Engineer: The target is a MoaD/ThiS family protein, and the site spans a short helix, neighboring strands and a loop near the end of the chain. The binder is a nanobody, numbered sequentially like the target.

Target: MIRVALPAHLRTLARVGAEVQLEIEGRVTQRTLLDALEARHPVLRGTIRDHVTKQRRAFVRFFACGEDLSHELPDAPLPDAVRSGAEPYVVLGAMAGG

Starting nanobody: QVQLVETGGGLVQPGGSLRLSCTASGFDIDDYQMNWVRQAPGKGLEWLSSIVIKYNIELYADSVKGRFTISRDNAKNTLYLQMNSLQPDDTAVYFCAKEDEGDDDGASFYWGQGTQVTVSS

Computed backbone of the complex, before any changes:
């Protein structure tokens, strides 16, 4: 089970706890993870990625295994620790500043 | 009763250092994204740094990266900002901020009163 950590306001919007658990068949990438998250919680569509272009929104960052993944290619495989559930994929809301 | 109290500001010379503290009550700083922001005279808010203690994440604005360090003491429920190599344009009121869980009370973040930092010869 893959663990996704959400910022507080998205947890409230989706009525979920600190982490959402997902099952993803096939390759585990940022795209497939976020697709699965949005499929399970449709209210999150547009809050993390643009709902049409699927580009990451400017005030959102992605972090896993000690690395900022916000600028990685969306189809690159995620680390094995994310796939196994040993480490979470973390969605952060950054304050506007740049 | 969420409260954030910033302390540790003061007057320093250019090149000097200060450590700011933010003591939280009414919640556990482990459970939320915590931030440092500042407001210089006549300017808007500028984000400086964030920490997500639960996941060991620290983020910095480019303008302060390498000079400022965010840290915490969980036993004291206190957040810190170590500021080194201070320059006159770092003069501002510094706030710590807690992310808010909901929208019903009108604010996305909860802030303290701030602490003044003045860098001057």
């Amino acid at each position: 089970m893959i663990r996704v950590a959400l910022p507080a306001h998205l947890r409230t919007l989706a009525r979920v706890g600190a982490e959402v658990q997902l099952e993803i068949e096939g390759r585990v990438t940022q795209r497939t993870l976020l697709d699965a998250l949005e499929a399970r919680h449709p209210v999150l569509r547009g809050t993390i990625r643009d709902h049409v272009t699927k580009q990451r929104r400017a005030f959102v960052r992605f972090f896993a295994c000690g690395e900022d993944l916000s600028h990685e290619l969306p189809d690159a495989p995620l680390p094995d620790a994310v796939r196994s559930g040993a480490e979470p994929y973390v969605v952060l809301g950054a304050m506007a500043g740049g | 009763q969420v409260q954030l109290v910033e302390t540790g500001g003061g007057l320093v010379q250019p090149g000097g250092s200060l450590r700011l503290s933010c003591t939280a009550s009414g919640f556990d700083i482990d459970d939320y994204q915590m931030n440092w922001v500042r407001q210089a005279p006549g300017k808007g808010l500028e984000w400086l740094s964030s920490i997500v203690i639960k996941y060991n994440i620290e983020l910095y604005a480019d303008s302060v990266k390498g000079r400022f360090t965010i840290s915490r003491d969980n036993a004291k429920n206190t957040l810190y900002l170590q500021m080194n190599s201070l320059q006159p344009d770092d003069t501002a009121v510094y706030f710590c901020a807690k992310e808010d869980e909901g929208d019903d009370d009108g604010a996305s973040f909860y802030w303290g009163q701030g602490t003044q930092v003045t860098v001057s010869s």

How do they meet?

Analyst: Every structure and outcome here is computed, not measured. The binder's CDR2 lies against the strands and its CDR3 against the helix, while binder N35, V37, W47 and F109 surround target M95.

Engineer: Each round changes the incumbent, the best binder so far. What comes of V52F/Y55T in CDR2?

Analyst: It is far less likely to bind, by the model, and is dropped. V52 only grazes target L92, but Y55 rests on target A5, P88 and V90 and hydrogen-bonds to E19. The variant has no reliable placement. Threonine probably cannot span that patch, though the bulkier F52 may share the blame.

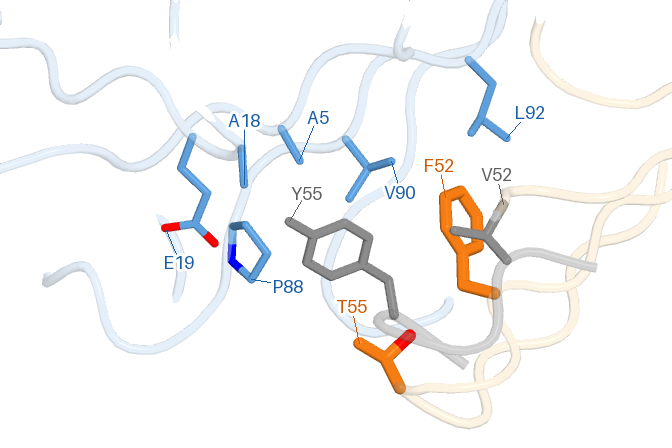
V52F/Y55T near target A5, E19, P88, V90 and L92, with old side chains gray, new ones orange and target residues blue. Here and below, any dashes link polar atoms that lie close in one sampled model; the description keeps to bonds found in a majority of the models.

Engineer: And Y55I/E101F/G102N, across CDR2 and CDR3?

Analyst: The calculation strongly disfavors it, so the start remains the incumbent. Isoleucine is hydrophobic but lacks tyrosine's hydroxyl for target E19. E101 touches target A8 and bonds through its backbone to T12, which G102 skims. With no dependable pose, the three effects cannot be separated.

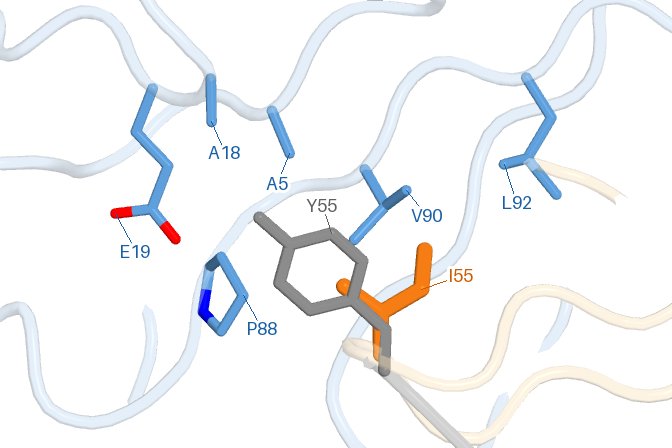
Y55I laid onto the earlier pose, beside target A5, E19, P88 and V90.

Engineer: What about D105P/G106I/A107P in CDR3?

Analyst: That is predicted to stabilize the complex and becomes the incumbent. Three positions without steady contacts now engage the target: P105 meets its T47, I106 its F59, and P107 its H9, F59 and G93. Added nonpolar surface and a loop stiffened by prolines plausibly help together.

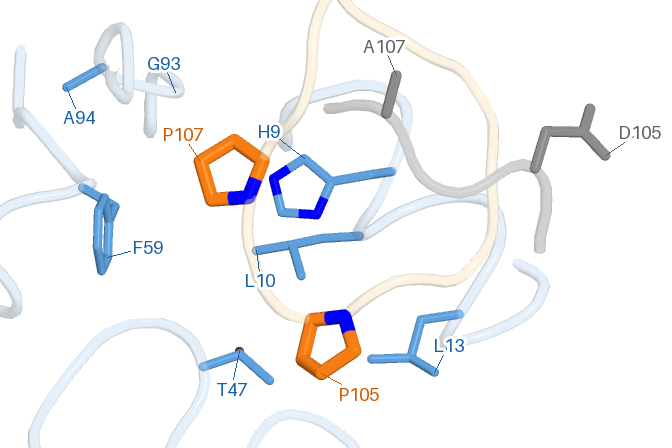
D105P and A107P near target H9, T47, F59 and G93, with the old binder laid onto the new pose.

Engineer: How does G102A/D104N fare in that loop?

Analyst: It is about as likely to bind, by the model, and is not kept. Alanine brushes target H9 and T12 just as glycine does. Position 104 loses its backbone hydrogen bond to target H9 while binder E101 gains contact with target A8, perhaps an even trade.

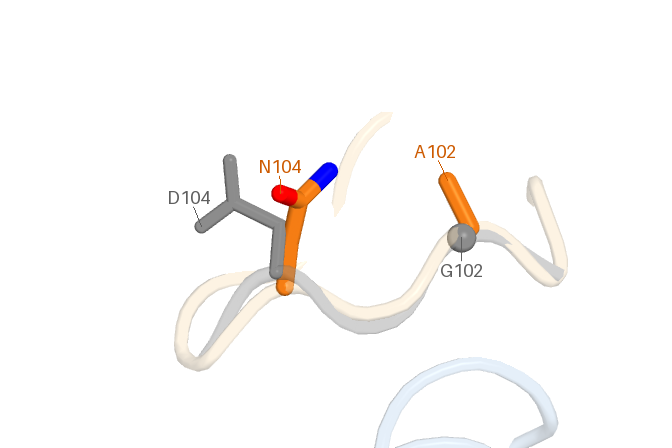
G102A/D104N, with no target residue near enough to draw.

Engineer: What happens with I57R in CDR2 and P105D in CDR3?

Analyst: The pair is predicted to destabilize the complex severely and is discarded. I57 lies against target F63 and V90, and P105 against target T47. Both nonpolar side chains become charged, and no convincing pose emerges. Arginine seems a poor match for the hydrophobic strand surface, but it is not tested alone.

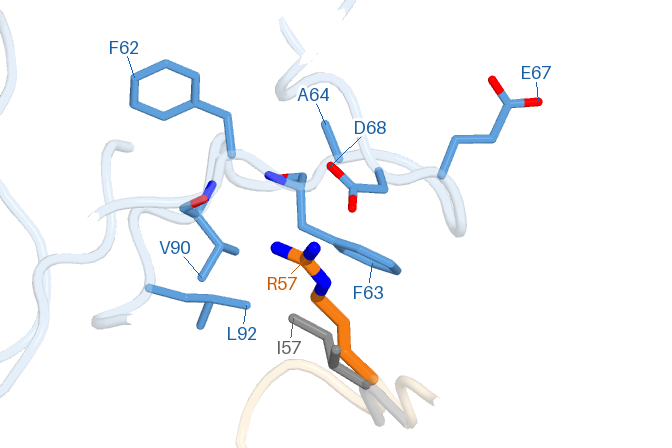
I57R laid onto the earlier pose, near target F63, V90 and L92.

Engineer: And E101D/D104S in CDR3?

Analyst: This one is favored by the calculation and carried forward. The shorter D101 keeps the backbone bond to target T12 and settles against A8. S104 keeps the backbone bond to target H9 while shedding a charge. Smaller side chains may fit the helix better, even though binder P105 loosens from target T47.

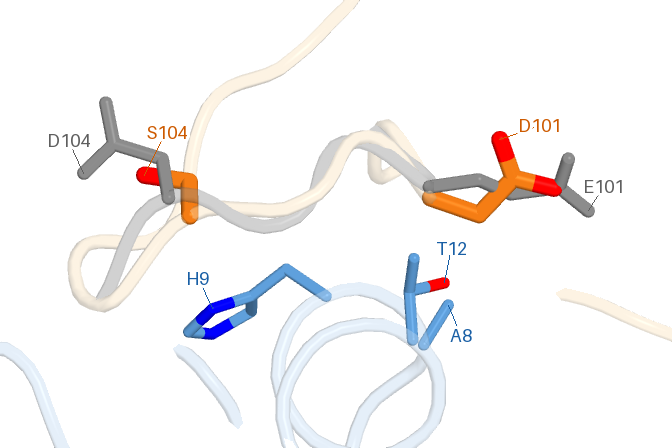
E101D/D104S beside target A8, H9 and T12.

Engineer: Staying in CDR3, what of D101L/S104M/P107L?

Analyst: Binding is much less likely, by the model, so the incumbent stands. The pose shifts: L101 leaves the target helix for M95, M104 touches target H9 without the backbone bond, and L107 loses proline's hold on target H9, F59 and G93. These larger hydrophobic residues may disrupt the loop's shape.

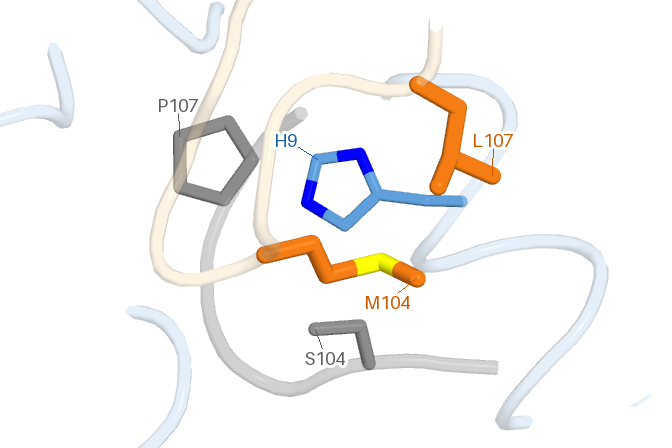
S104M and P107L near target H9, with the old binder laid onto the new pose.

Engineer: How about I57W/E99M/I106E?

Analyst: It is heavily disfavored by the calculation and set aside. Tryptophan may crowd the spot where I57 meets target F63, V90 and L92. Methionine cannot reproduce E99's hydrogen bond to the target A8 backbone, and E106 adds charge where isoleucine skims target H9. The variant's placement is too uncertain to single out a cause.

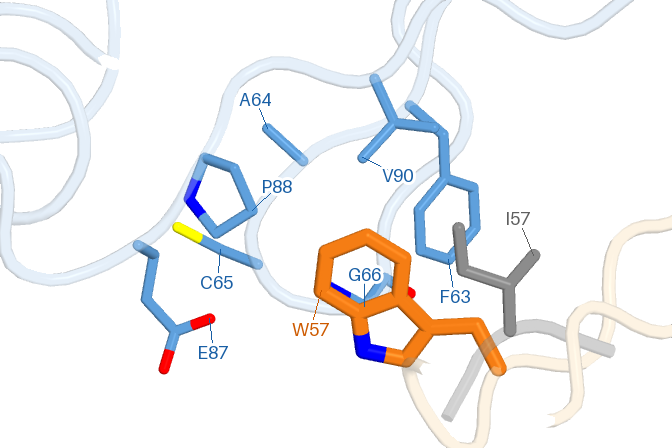
I57W near target F63, P88 and V90.

Engineer: What does D30F/D100S do, in CDR1 and CDR3?

Analyst: It makes the design more likely to bind, by the model, and both changes stay. D100 only grazes target A8 and H9, whereas S100 forms a backbone-to-backbone hydrogen bond with H9. A small neutral residue may let the main chain approach. Position 30 has no steady contact either way, though its contribution cannot be excluded.

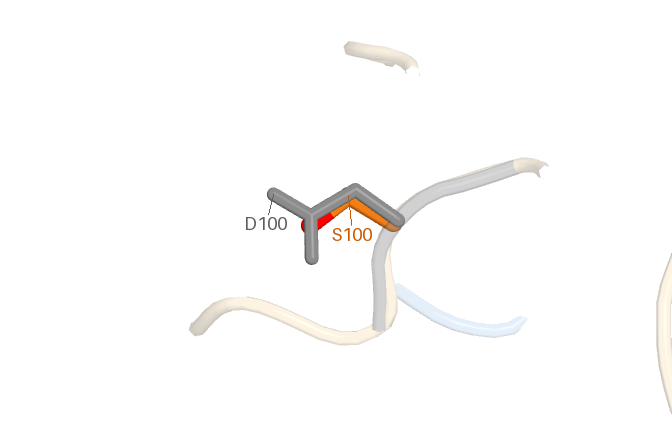
D100S, with no target residue close enough to show.

Engineer: And V52A/G102P?

Analyst: A large destabilization is predicted, and neither is kept. V52 lightly touches target L92, and G102 target H9 and T12, so the contacts hardly explain why no reliable pose remains. Proline may force an unsuitable backbone turn, or alanine may leave CDR2 less supported.

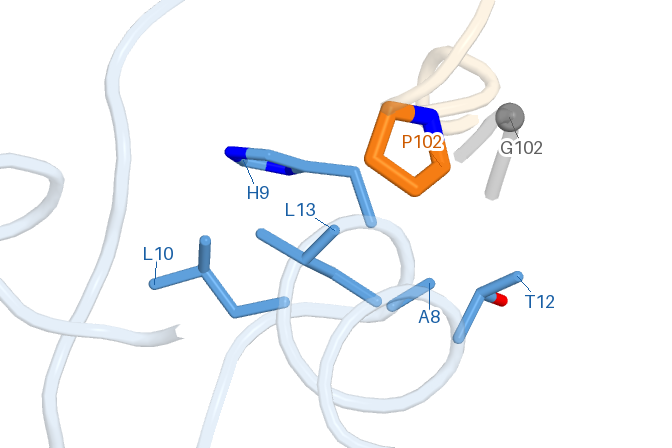
G102P beside target A8, H9, T12 and L13.

Engineer: Where does Y55R/D101F/D103Y land?

Analyst: The calculation disfavors it sharply, leaving the incumbent in place. Arginine could in principle pair with target E19, but it gives up the ring lying on target A5, P88 and V90. Large aromatics also replace the aspartates at target A8 and L13. Crowding is possible, though there is no trustworthy pose to show it.

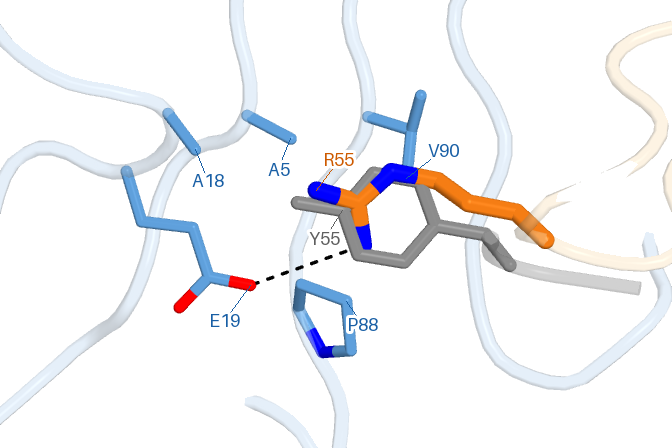
Y55R near target A5, E19, P88 and V90.

Engineer: What about Y55N/D103W/S104N?

Analyst: It is far less likely to bind, by the model, and is rejected. Asparagine can hydrogen-bond but lacks Y55's reach and aromatic face. Tryptophan adds bulk by target L13, and N104 replaces a serine whose backbone bonds to target H9. The pose is unresolved, as with the earlier Y55 replacements, each accompanied by other changes.

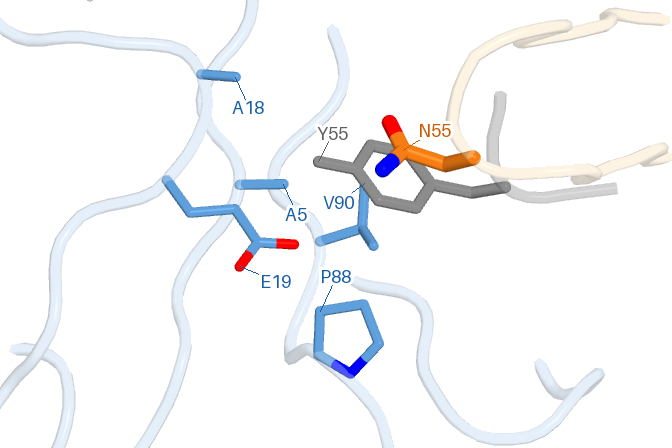
Y55N beside target A5, E19, P88 and V90.

Engineer: And D31H/Q33Y/D101L, in CDR1 and CDR3?

Analyst: These are predicted to destabilize the complex greatly and are dropped. Position 31 still skims target R11, and L101 preserves the contacts with target A8 and T12. Y33 trades a hydrogen bond to the target G93 backbone for packing against L92 and G93. Binder S100 and I106 lose their backbone bonds to target H9, so the damage may be partly indirect.

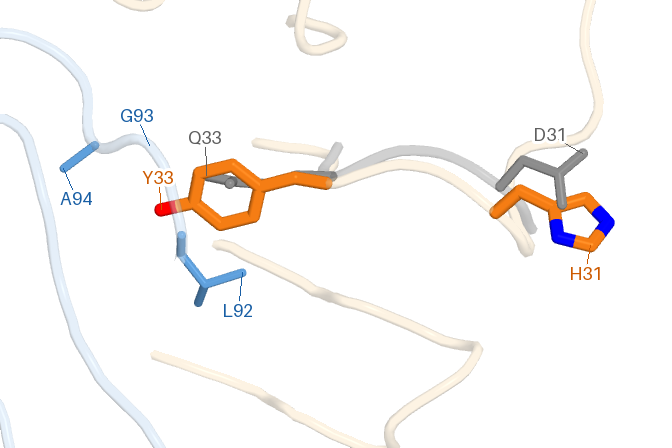
D31H and Q33Y, with target L92, G93 and A94.

Engineer: How does G102K/I106T compare?

Analyst: Predicted stability is essentially unchanged, so the incumbent stays. Lysine brushes target H9 and T12 as glycine does, suggesting room for a side chain. T106 leans on target F59, while the backbone bonds from binder 104 and 106 to target H9 disappear at little apparent net cost.

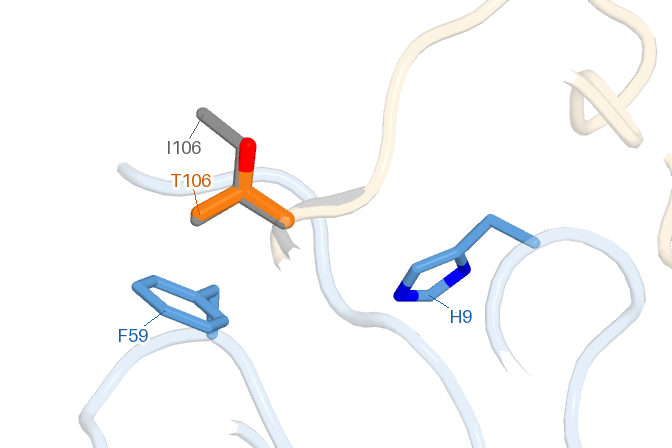
I106T beside target H9 and F59.

Engineer: What comes of Q33L/G102S/D103P?

Analyst: The calculation favors it, making it the incumbent. P103 covers target T12 as well as L13, while S102 stays in light contact with the helix. L33 gives up the bond to target G93, and binder S104 and I106 lose theirs to target H9. Proline's packing and rigidity may outweigh those losses, but its effect is not isolated.

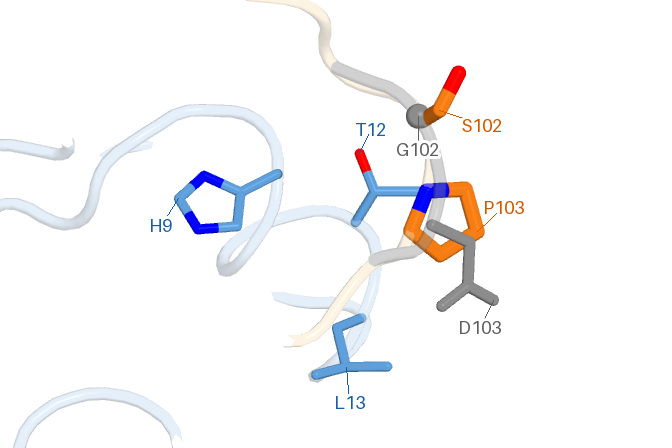
G102S and D103P near target H9, T12 and L13.

Engineer: And P103N/P105W/P107V?

Analyst: By the model, binding becomes much less likely, so the prolines stay. N103 still meets target T12 and L13, and W105 makes firmer contact with target L13 and T47. V107, however, loses target F59 and only grazes H9 and G93. That loss, or a more flexible loop, could explain the result.

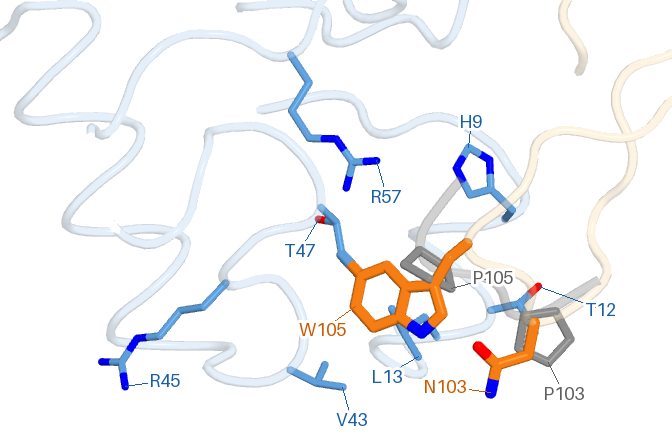
P103N and P105W near target H9, T12, L13 and T47.

Engineer: What about E99D/D101R in CDR3?

Analyst: It is strongly disfavored by the calculation and not adopted. Both positions keep their hydrogen bonds but stop packing against target A8. R101 also brings a positive charge close to target R11, so repulsion probably compounds the lost packing.

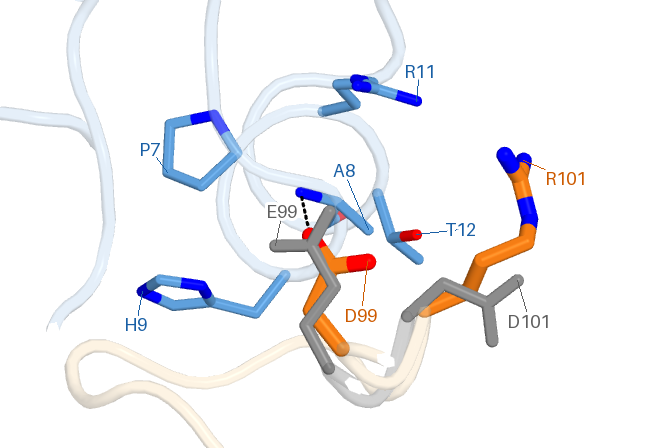
E99D/D101R beside target A8, R11 and T12.

Engineer: Which design is best overall?

Analyst: The incumbent carrying D30F/Q33L/D100S/E101D/G102S/D103P/D104S/D105P/G106I/A107P. By the model, it is far more likely to bind than the start, and its interface is confidently predicted.

Its sequence: QVQLVETGGGLVQPGGSLRLSCTASGFDIFDYLMNWVRQAPGKGLEWLSSIVIKYNIELYADSVKGRFTISRDNAKNTLYLQMNSLQPDDTAVYFCAKESDSPSPIPSFYWGQGTQVTVSS

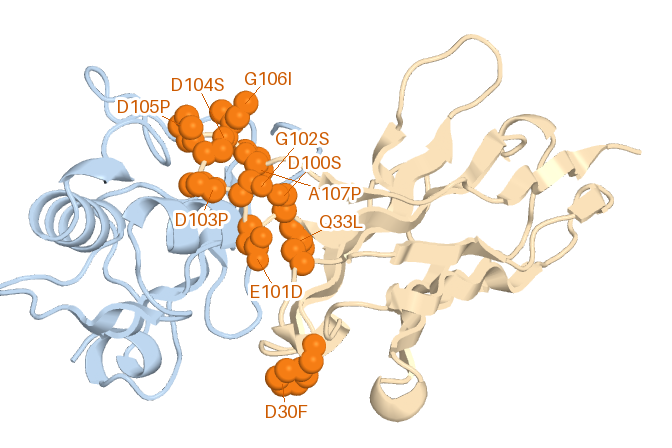
The whole final complex, with the target pale blue, the binder pale orange and side chains that differ from the start as orange spheres.

Engineer: So what does this target want from a binder?

Analyst: On the strands, the predictions favor binder Y55, with its ring on target A5, P88 and V90 and its hydroxyl at E19, plus the moderately sized, hydrophobic I57 on target F63 and V90. Target M95 sits in a largely nonpolar pocket of binder N35, V37, W47, A97, F109 and W111, which no round varies.

At the helix, they favor acidic binder E99 and D101 against target A8, with backbone hydrogen bonds from the small S100 to target H9 and from D101 to target T12. A proline-rich stretch completes the interface, placing P103 on target T12 and L13, I106 on target F59, and P107 across target H9, F59 and G93.

They argue against replacing binder Y55 or P107, adding charge or bulk at 57, and placing proline at 102, large aromatics at 103 or a positive charge near target R11. Every round combines changes, so these preferences remain inferences from groups of them.